Q: How does a nanobody grip a site where aromatic and aliphatic side chains lie among charges of both signs? It has to cover the greasy parts without stranding polar groups. The target is a DUF2384 domain-containing protein from Bacillota.

Target sequence: MNNEELKHKIHSMASSTLTEEIYISPVGLLMKIGVLSAKDYEDWRCGRVPYLEKVCKANLRKLSFIMKELRAYALENQLKPSWTAYNRWGVKGKKIPLRFSKSGDALIEKAYATHYVANTANNVR

Starting nanobody: QLQLVESGGGLVQAGGSMRLSCAASRNVDDYQMGWHRQAPGKQRELVAKIYGDITLYADSVKGRFTISRDNTKNTVYLQMNSLKVEDTAVYYCAATLEDGFITYWGQGTQVTVSS

The two are predicted to dock like this:
Amino acid sequence: MNNEELKHKIHSMASSTLTEEIYISPVGLLMKIGVLSAKDYEDWRCGRVPYLEKVCKANLRKLSFIMKELRAYALENQLKPSWTAYNRWGVKGKKIPLRFSKSGDALIEKAYATHYVANTANNVR
Amino acid sequence: QLQLVESGGGLVQAGGSMRLSCAASRNVDDYQMGWHRQAPGKQRELVAKIYGDITLYADSVKGRFTISRDNTKNTVYLQMNSLKVEDTAVYYCAATLEDGFITYWGQGTQVTVSS
């Protein structure tokens, strides 16, 4: 899939998601476009793999493009960024943060953990 | 795995009120929590969702139903007022992660509204 086709897919999936969901997440998008399987997501959430990008079915250049396009979509649609903690499943009493990127760079880690929340959701009742 | 247990269902007269509860087996602060319902012969439909302070309601229940949560008790509520016969359904609690890709469901609780 070339970058133009991928861009259209990302925007389409993001738009479709927000018809039924309050937010869109980078991790959720990666699963919806087929870059991350449910099994690999579970392995990552349970701490069986060292970082999310290792089990993504895309190289780092393509992952960076996907993240950039999602941020562009969020800006165009006035979505509110909201950081979300991602901790290892199955550990009692202690919260152990999961790692997203190969580099571990703080800005990349924050980007993966940012959910984009719709501003037009019904807030009453 | 996350377990969800609904309670509070039963029989109620039209115009009455009922409060459903959904107890989660662990902390769900970062989950999108919601209620769905399925009437006999119909598809399961969204009733209400809550994520942080943001709520979403189906048009058919706006003004009558209120979703809320108590994170200290890992519990989500659905207050149903001005109940109608068409609100009769099995009500399911749902907890979702990753913008709906991963969903956990409760077993459901029956709500029956008599005229």

A: Every effect on binding described here comes from a computed assessment of modelled structures, not from an experiment. Numbering runs sequentially along each chain, without an antibody scheme. Each round makes swaps in the best nanobody so far, the parent.

Q: What does E98G, in CDR3, do?

A: It ranks far lower than the parent. E98 forms a salt bridge with target R45, hydrogen-bonds to target S25, Y41 and Y86, and lies against target V27 and M31. Glycine has no side chain to do this, which probably explains why the variant has no reliable placement.

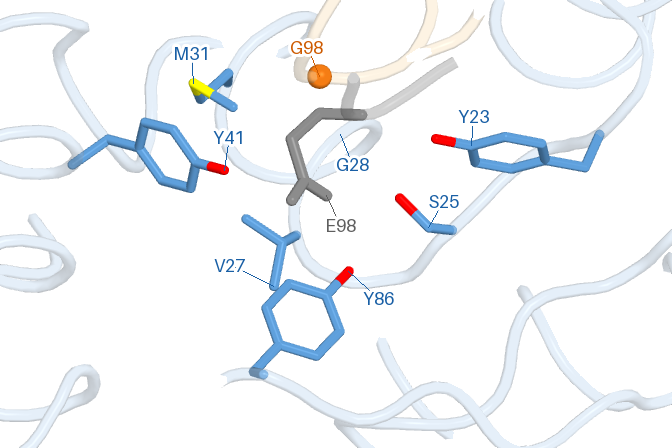
E98G near target Y23, S25, Y41 and Y86, with the old side chain gray, the new residue orange and target residues blue. These views use one predicted model apiece and draw its polar contacts as dashes; the text counts only contacts that most of the models share.

Q: And Y51L/E98Y, spanning CDR2 and CDR3?

A: The pair scores far below the parent, with its binding mode uncertain. Leucine cannot make Y51's hydrogen bond to target H115, and tyrosine lacks E98's charge. Either loss could matter.

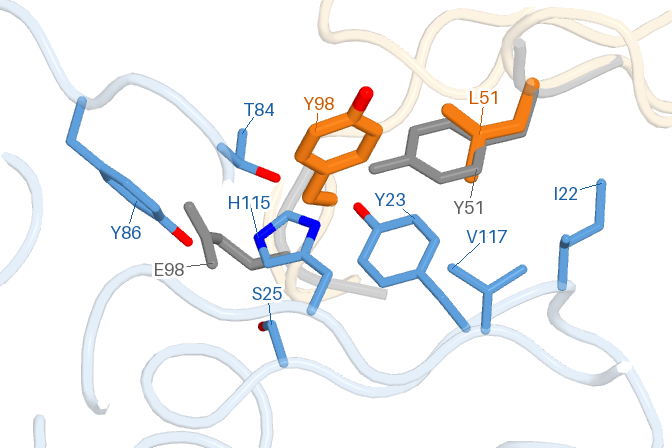
Y51L/E98Y laid onto the parent's pose, near target I22, Y23, Y86 and H115.

Q: What about L97I/G100N, both in CDR3?

A: It ranks lower and cannot be placed with confidence. Both original residues only graze the target, so contacts explain little. Adding a beta-branched residue and removing a flexible glycine may disturb the loop's shape.

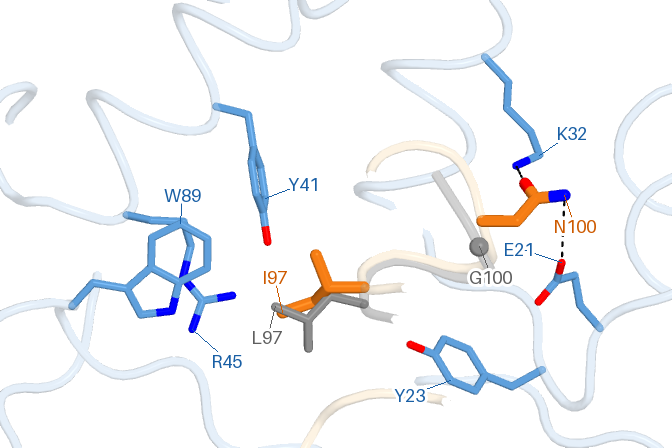
L97I/G100N beside target E21, Y23, Y41 and W89.

Q: How does E98P/F101Y fare?

A: It scores below the parent, with no dependable pose. Proline removes the carboxylate and constrains a backbone that hydrogen-bonds to target Y23. F101 rests on target M31 and K32, but the effect of adding its hydroxyl cannot be separated out.

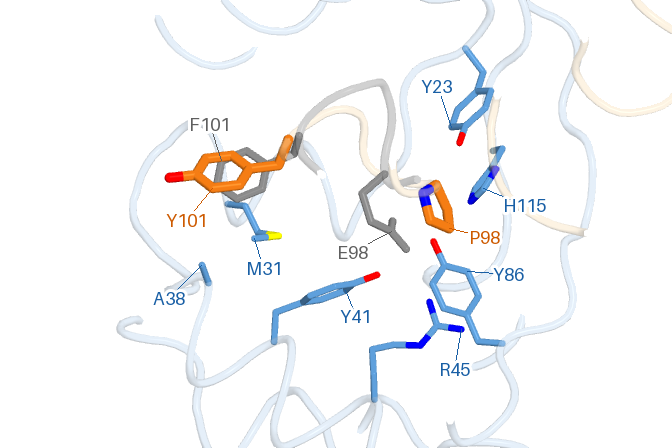
E98P/F101Y among target Y23, M31, Y41 and R45.

Q: What happens with T55S/E98F?

A: The design ranks far lower, and its position is unresolved. T55, in CDR2, only brushes target N123, so the likelier cause is trading E98's polar network for a nonpolar ring.

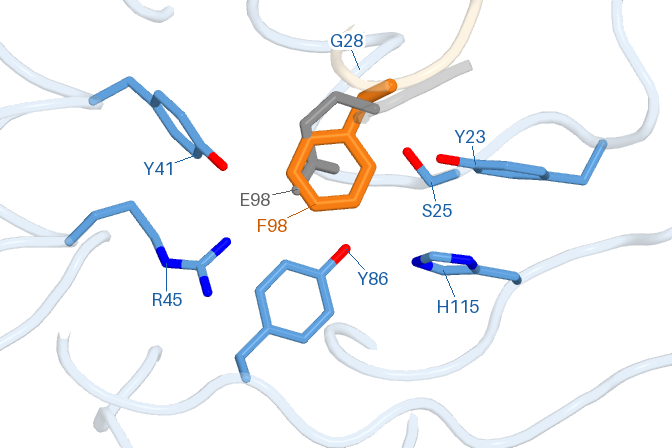
E98F near target S25, Y41, R45 and Y86.

Q: And Y51L/D99Y?

A: This scores far below the parent. Nanobody D99 pairs with target K32 and hydrogen-bonds to the backbone of target S25. Tyrosine is bulkier and uncharged, while leucine removes Y51's ring from target I22 and Y23. No trustworthy pose emerges, and both swaps may contribute.

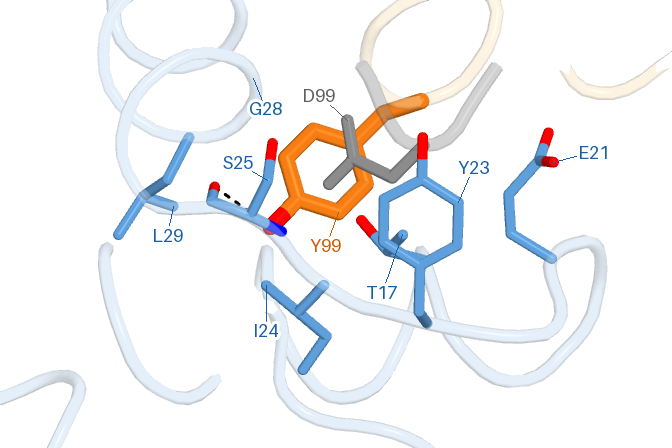
D99Y beside target T17, Y23, I24 and S25.

Q: What of I50K/L56Y, in CDR2?

A: It ranks far lower, without a settled pose. I50 and L56 make only glancing contact with target I22 and E20, respectively, which hardly explains the drop. Lysine might disrupt the nanobody's own packing.

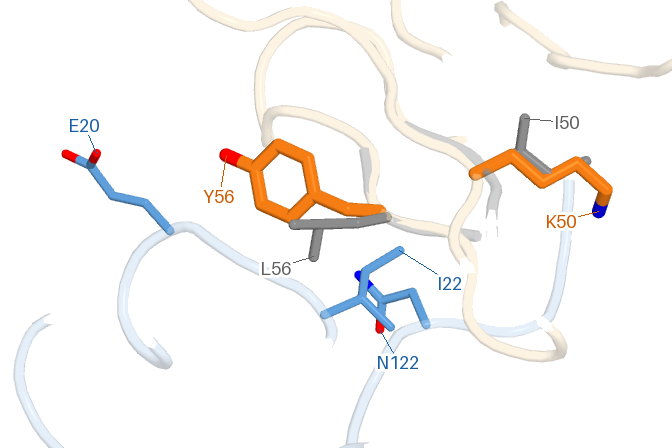
I50K/L56Y laid onto the parent's pose, near target E20, I22 and N122.

Q: What does L97D do?

A: It ranks higher and becomes the parent. Leucine only skims target Y23, Y41 and W89, whereas aspartate hydrogen-bonds to that Y41, whose hydroxyl plausibly suits a polar partner. The pose also shifts. Nanobody D99 gains contacts with target V27 and Y41, while E98 lets go of target S25 and V27. Target I22 gains packing from nanobody K49 and loses it from Q32. The benefit may owe something to this rearrangement.

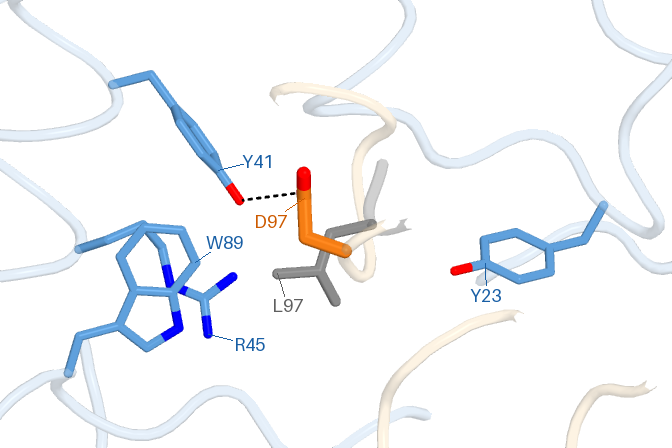
L97D among target Y23, Y41, R45 and W89.

Q: And V28T/I54N, in CDR1 and CDR2?

A: The pair scores above the parent, and both swaps carry forward. Position 28 has no lasting target contact before or after. I54 touches target I22 and V117, while asparagine keeps only the latter. Both swaps add polarity, but the contacts do not explain the gain.

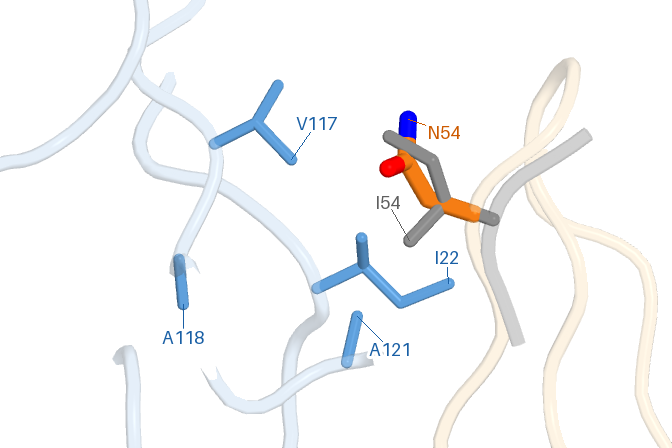
I54N beside target I22, V117, A118 and A121.

Q: How about T55L/L56V?

A: That ranks lower. L56 now lies along target E20, E21 and I22, and the shorter valine reaches only I22. Position 55 goes from marginal contact to nothing steady. Lost reach at 56 is a plausible cause, though it is not isolated.

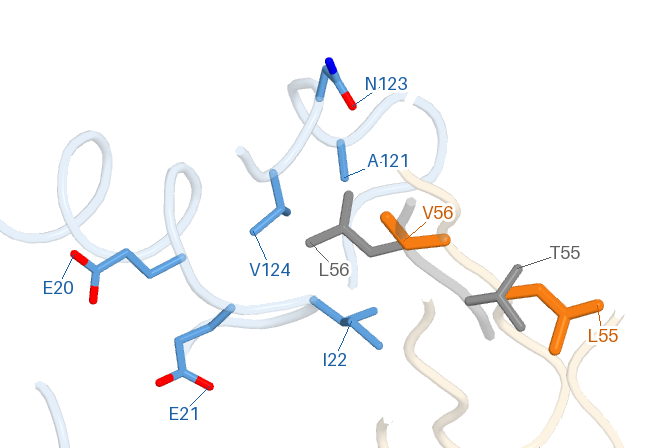
T55L/L56V near target E20, E21, I22 and N123.

Q: What comes of K49D, in CDR2?

A: It scores far below the parent, with no reliable placement. K49 forms a salt bridge with target E21 and hydrogen-bonds to the backbone of target E20. Aspartate brings negative charge toward this acidic patch, probably turning attraction into repulsion.

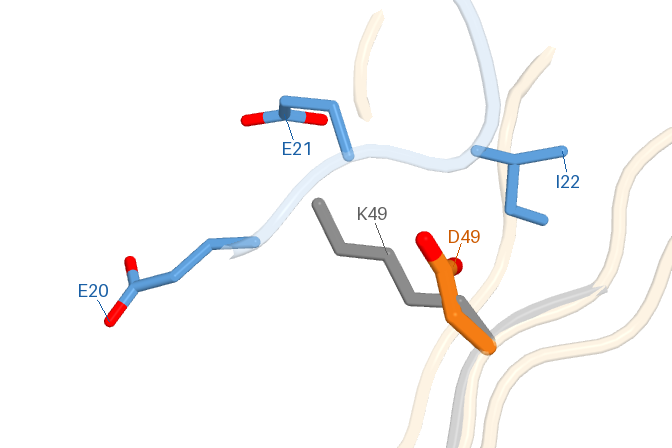
K49D laid onto the parent's pose, beside target E20, E21 and I22.

Q: And K49R/D99V?

A: This ranks far lower, and the pose is uncertain. D99 now does much of what E98 does in the starting design, pairing with target R45 and hydrogen-bonding to target S25, Y41 and Y86. Valine's side chain can do neither. Arginine preserves the charge at 49, but its larger head may also cost something.

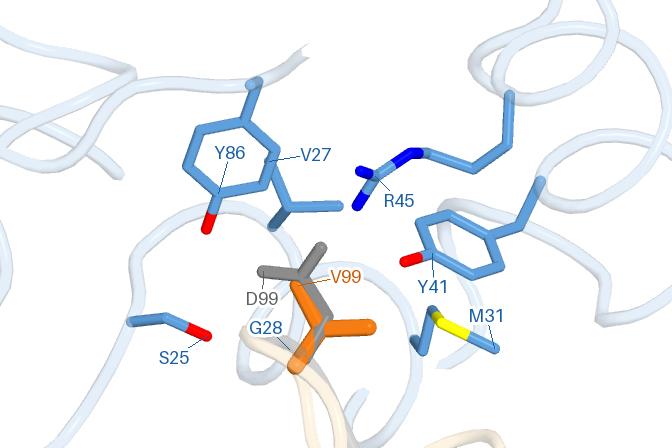
D99V among target S25, Y41, R45 and Y86.

Q: What about K49R/D99Y?

A: It scores far below the parent and adopts a different pose. Y99 lies against target T84, Y86 and H115, without the aspartate's salt bridge, and R49 has no stable target contact. The new packing apparently cannot make up for the lost charge pairs.

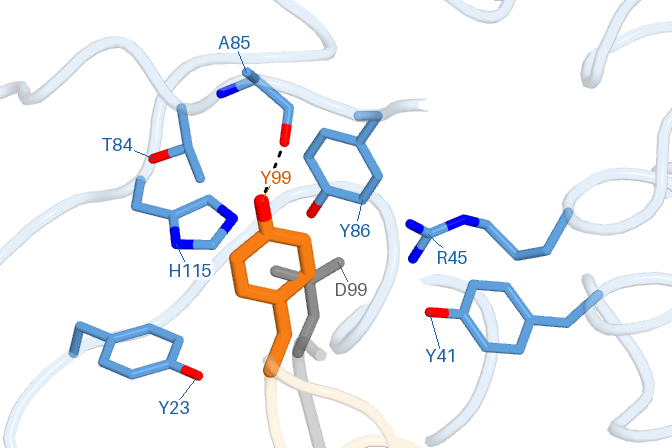
D99Y with the old binder laid onto the new pose, near target Y23, T84, Y86 and H115.

Q: And D99F alone?

A: It ranks far lower, with no convincing pose. Phenylalanine offers neither charge for target R45 nor hydrogen-bond partners for the nearby hydroxyls. As a single swap, it is the cleanest evidence that this spot favors a small acid over a nonpolar ring.

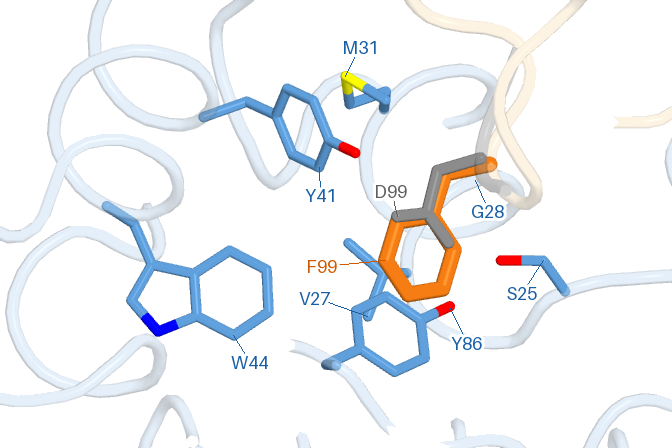
D99F laid onto the parent's pose, among target S25, V27, Y41 and Y86.

Q: What does T55K do?

A: It ranks about level with the parent, which stays. Threonine only brushes target I22, N122 and N123, and lysine finds no steady partner, though nanobody N54 picks up target I22. The side chain at 55 seems to matter little here.

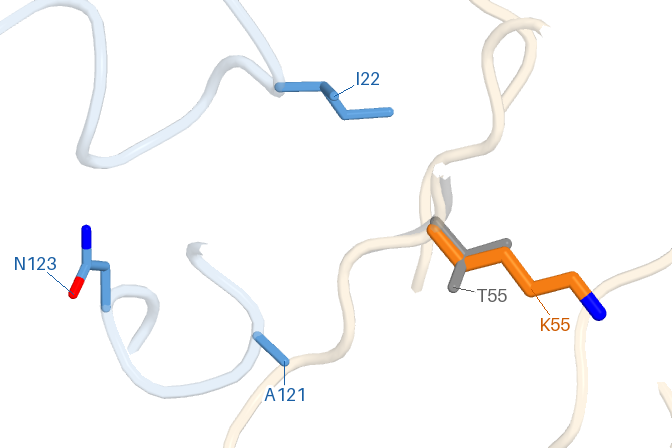
T55K near target I22, A121 and N123.

Q: How does E98L/F101Y fare?

A: It scores above the parent and replaces it. L98 gives up the salt bridge to target R45, but keeps the backbone hydrogen bond to target Y23 and extends its packing from target Y86 and H115 to T84. Y101 stays against target A38, Y41, E42 and W89, loses target M31, and adds a hydrogen bond to that E42. Nanobody Q32 moves its hydrogen bond from target E21 to Y23.

With D99 now paired to target R45, position 98 may be free to turn hydrophobic. Neither swap can take the credit alone.

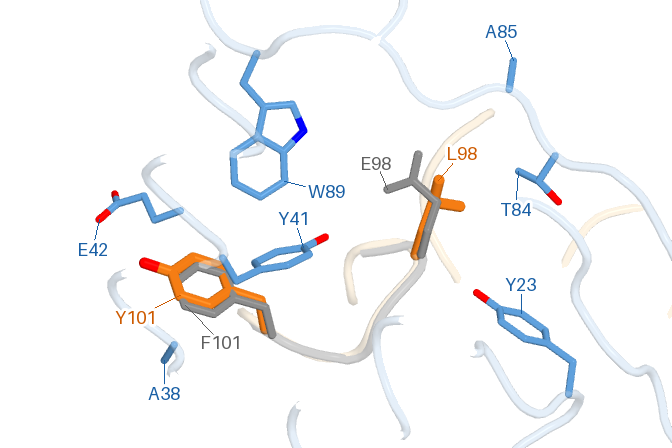
E98L/F101Y among target Y23, Y41, E42, T84 and W89.

Q: And K49R/L98V?

A: The design ranks far lower. Arginine retains lysine's contacts with target E20, E21 and I22, and valine loses only target T84. Such a small contact change does not explain so large a drop. Arginine's geometry or valine's branching may fit poorly.

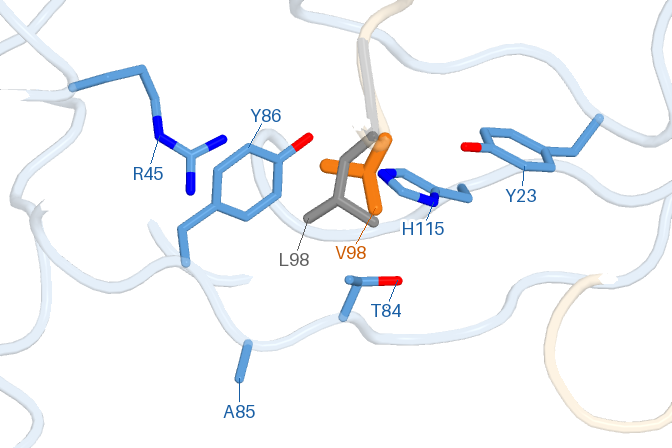
L98V beside target Y23, T84, Y86 and H115.

Q: What happens with D97M/D99Y?

A: It scores far below the parent and cannot be positioned reliably. Both aspartates hydrogen-bond to target Y41, and D99 also pairs with target R45. Replacing them with larger, neutral side chains probably dismantles that network.

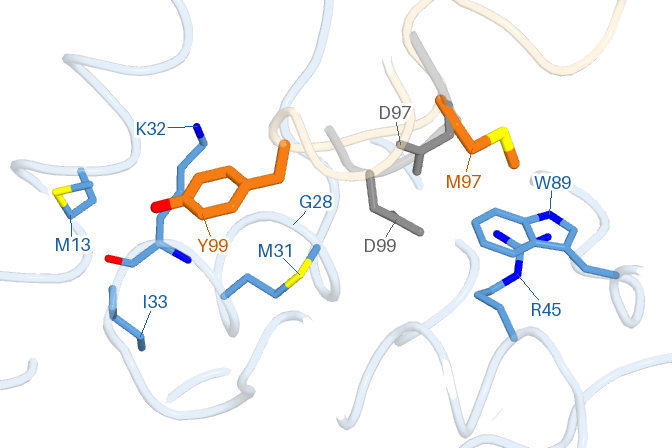
D97M/D99Y laid onto the parent's pose, near target M31, K32, R45 and W89.

Q: Which design is best overall?

A: The one carrying V28T/I54N/L97D/E98L/F101Y. It ranks far higher than the start, and its interface is predicted with confidence.

Final nanobody: QLQLVESGGGLVQAGGSMRLSCAASRNTDDYQMGWHRQAPGKQRELVAKIYGDNTLYADSVKGRFTISRDNTKNTVYLQMNSLKVEDTAVYYCAATDLDGYITYWGQGTQVTVSS

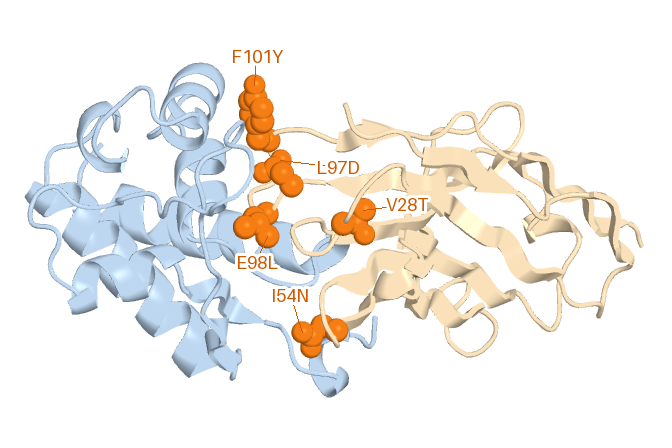
The whole final complex, with the target pale blue, the binder pale orange and side chains that differ from the start as orange spheres.

Q: What does this target want from a binder?

A: The predictions favor a CDR3 that interleaves small acids with packing residues. Nanobody D99 meets target R45 and the hydroxyl-bearing S25, Y41 and Y86, while nanobody D97 also bonds to target Y41. Favored as a pair are leucine at 98, against target T84, Y86 and H115, and tyrosine at 101, reaching target E42. In CDR2, they favor lysine at 49 opposite target E21, and probably leucine's reach at 56 and the Y51 ring against target Y23.

They disfavor an acid at 49 and the loss of whichever CDR3 carboxylate sits among target S25, Y41 and R45. Every variant with arginine at 49 also ranks far lower, though always alongside another swap. The key acid is at 98 in the starting pose and at 99 after the shift, so a position's predicted needs depend on where the pose puts it.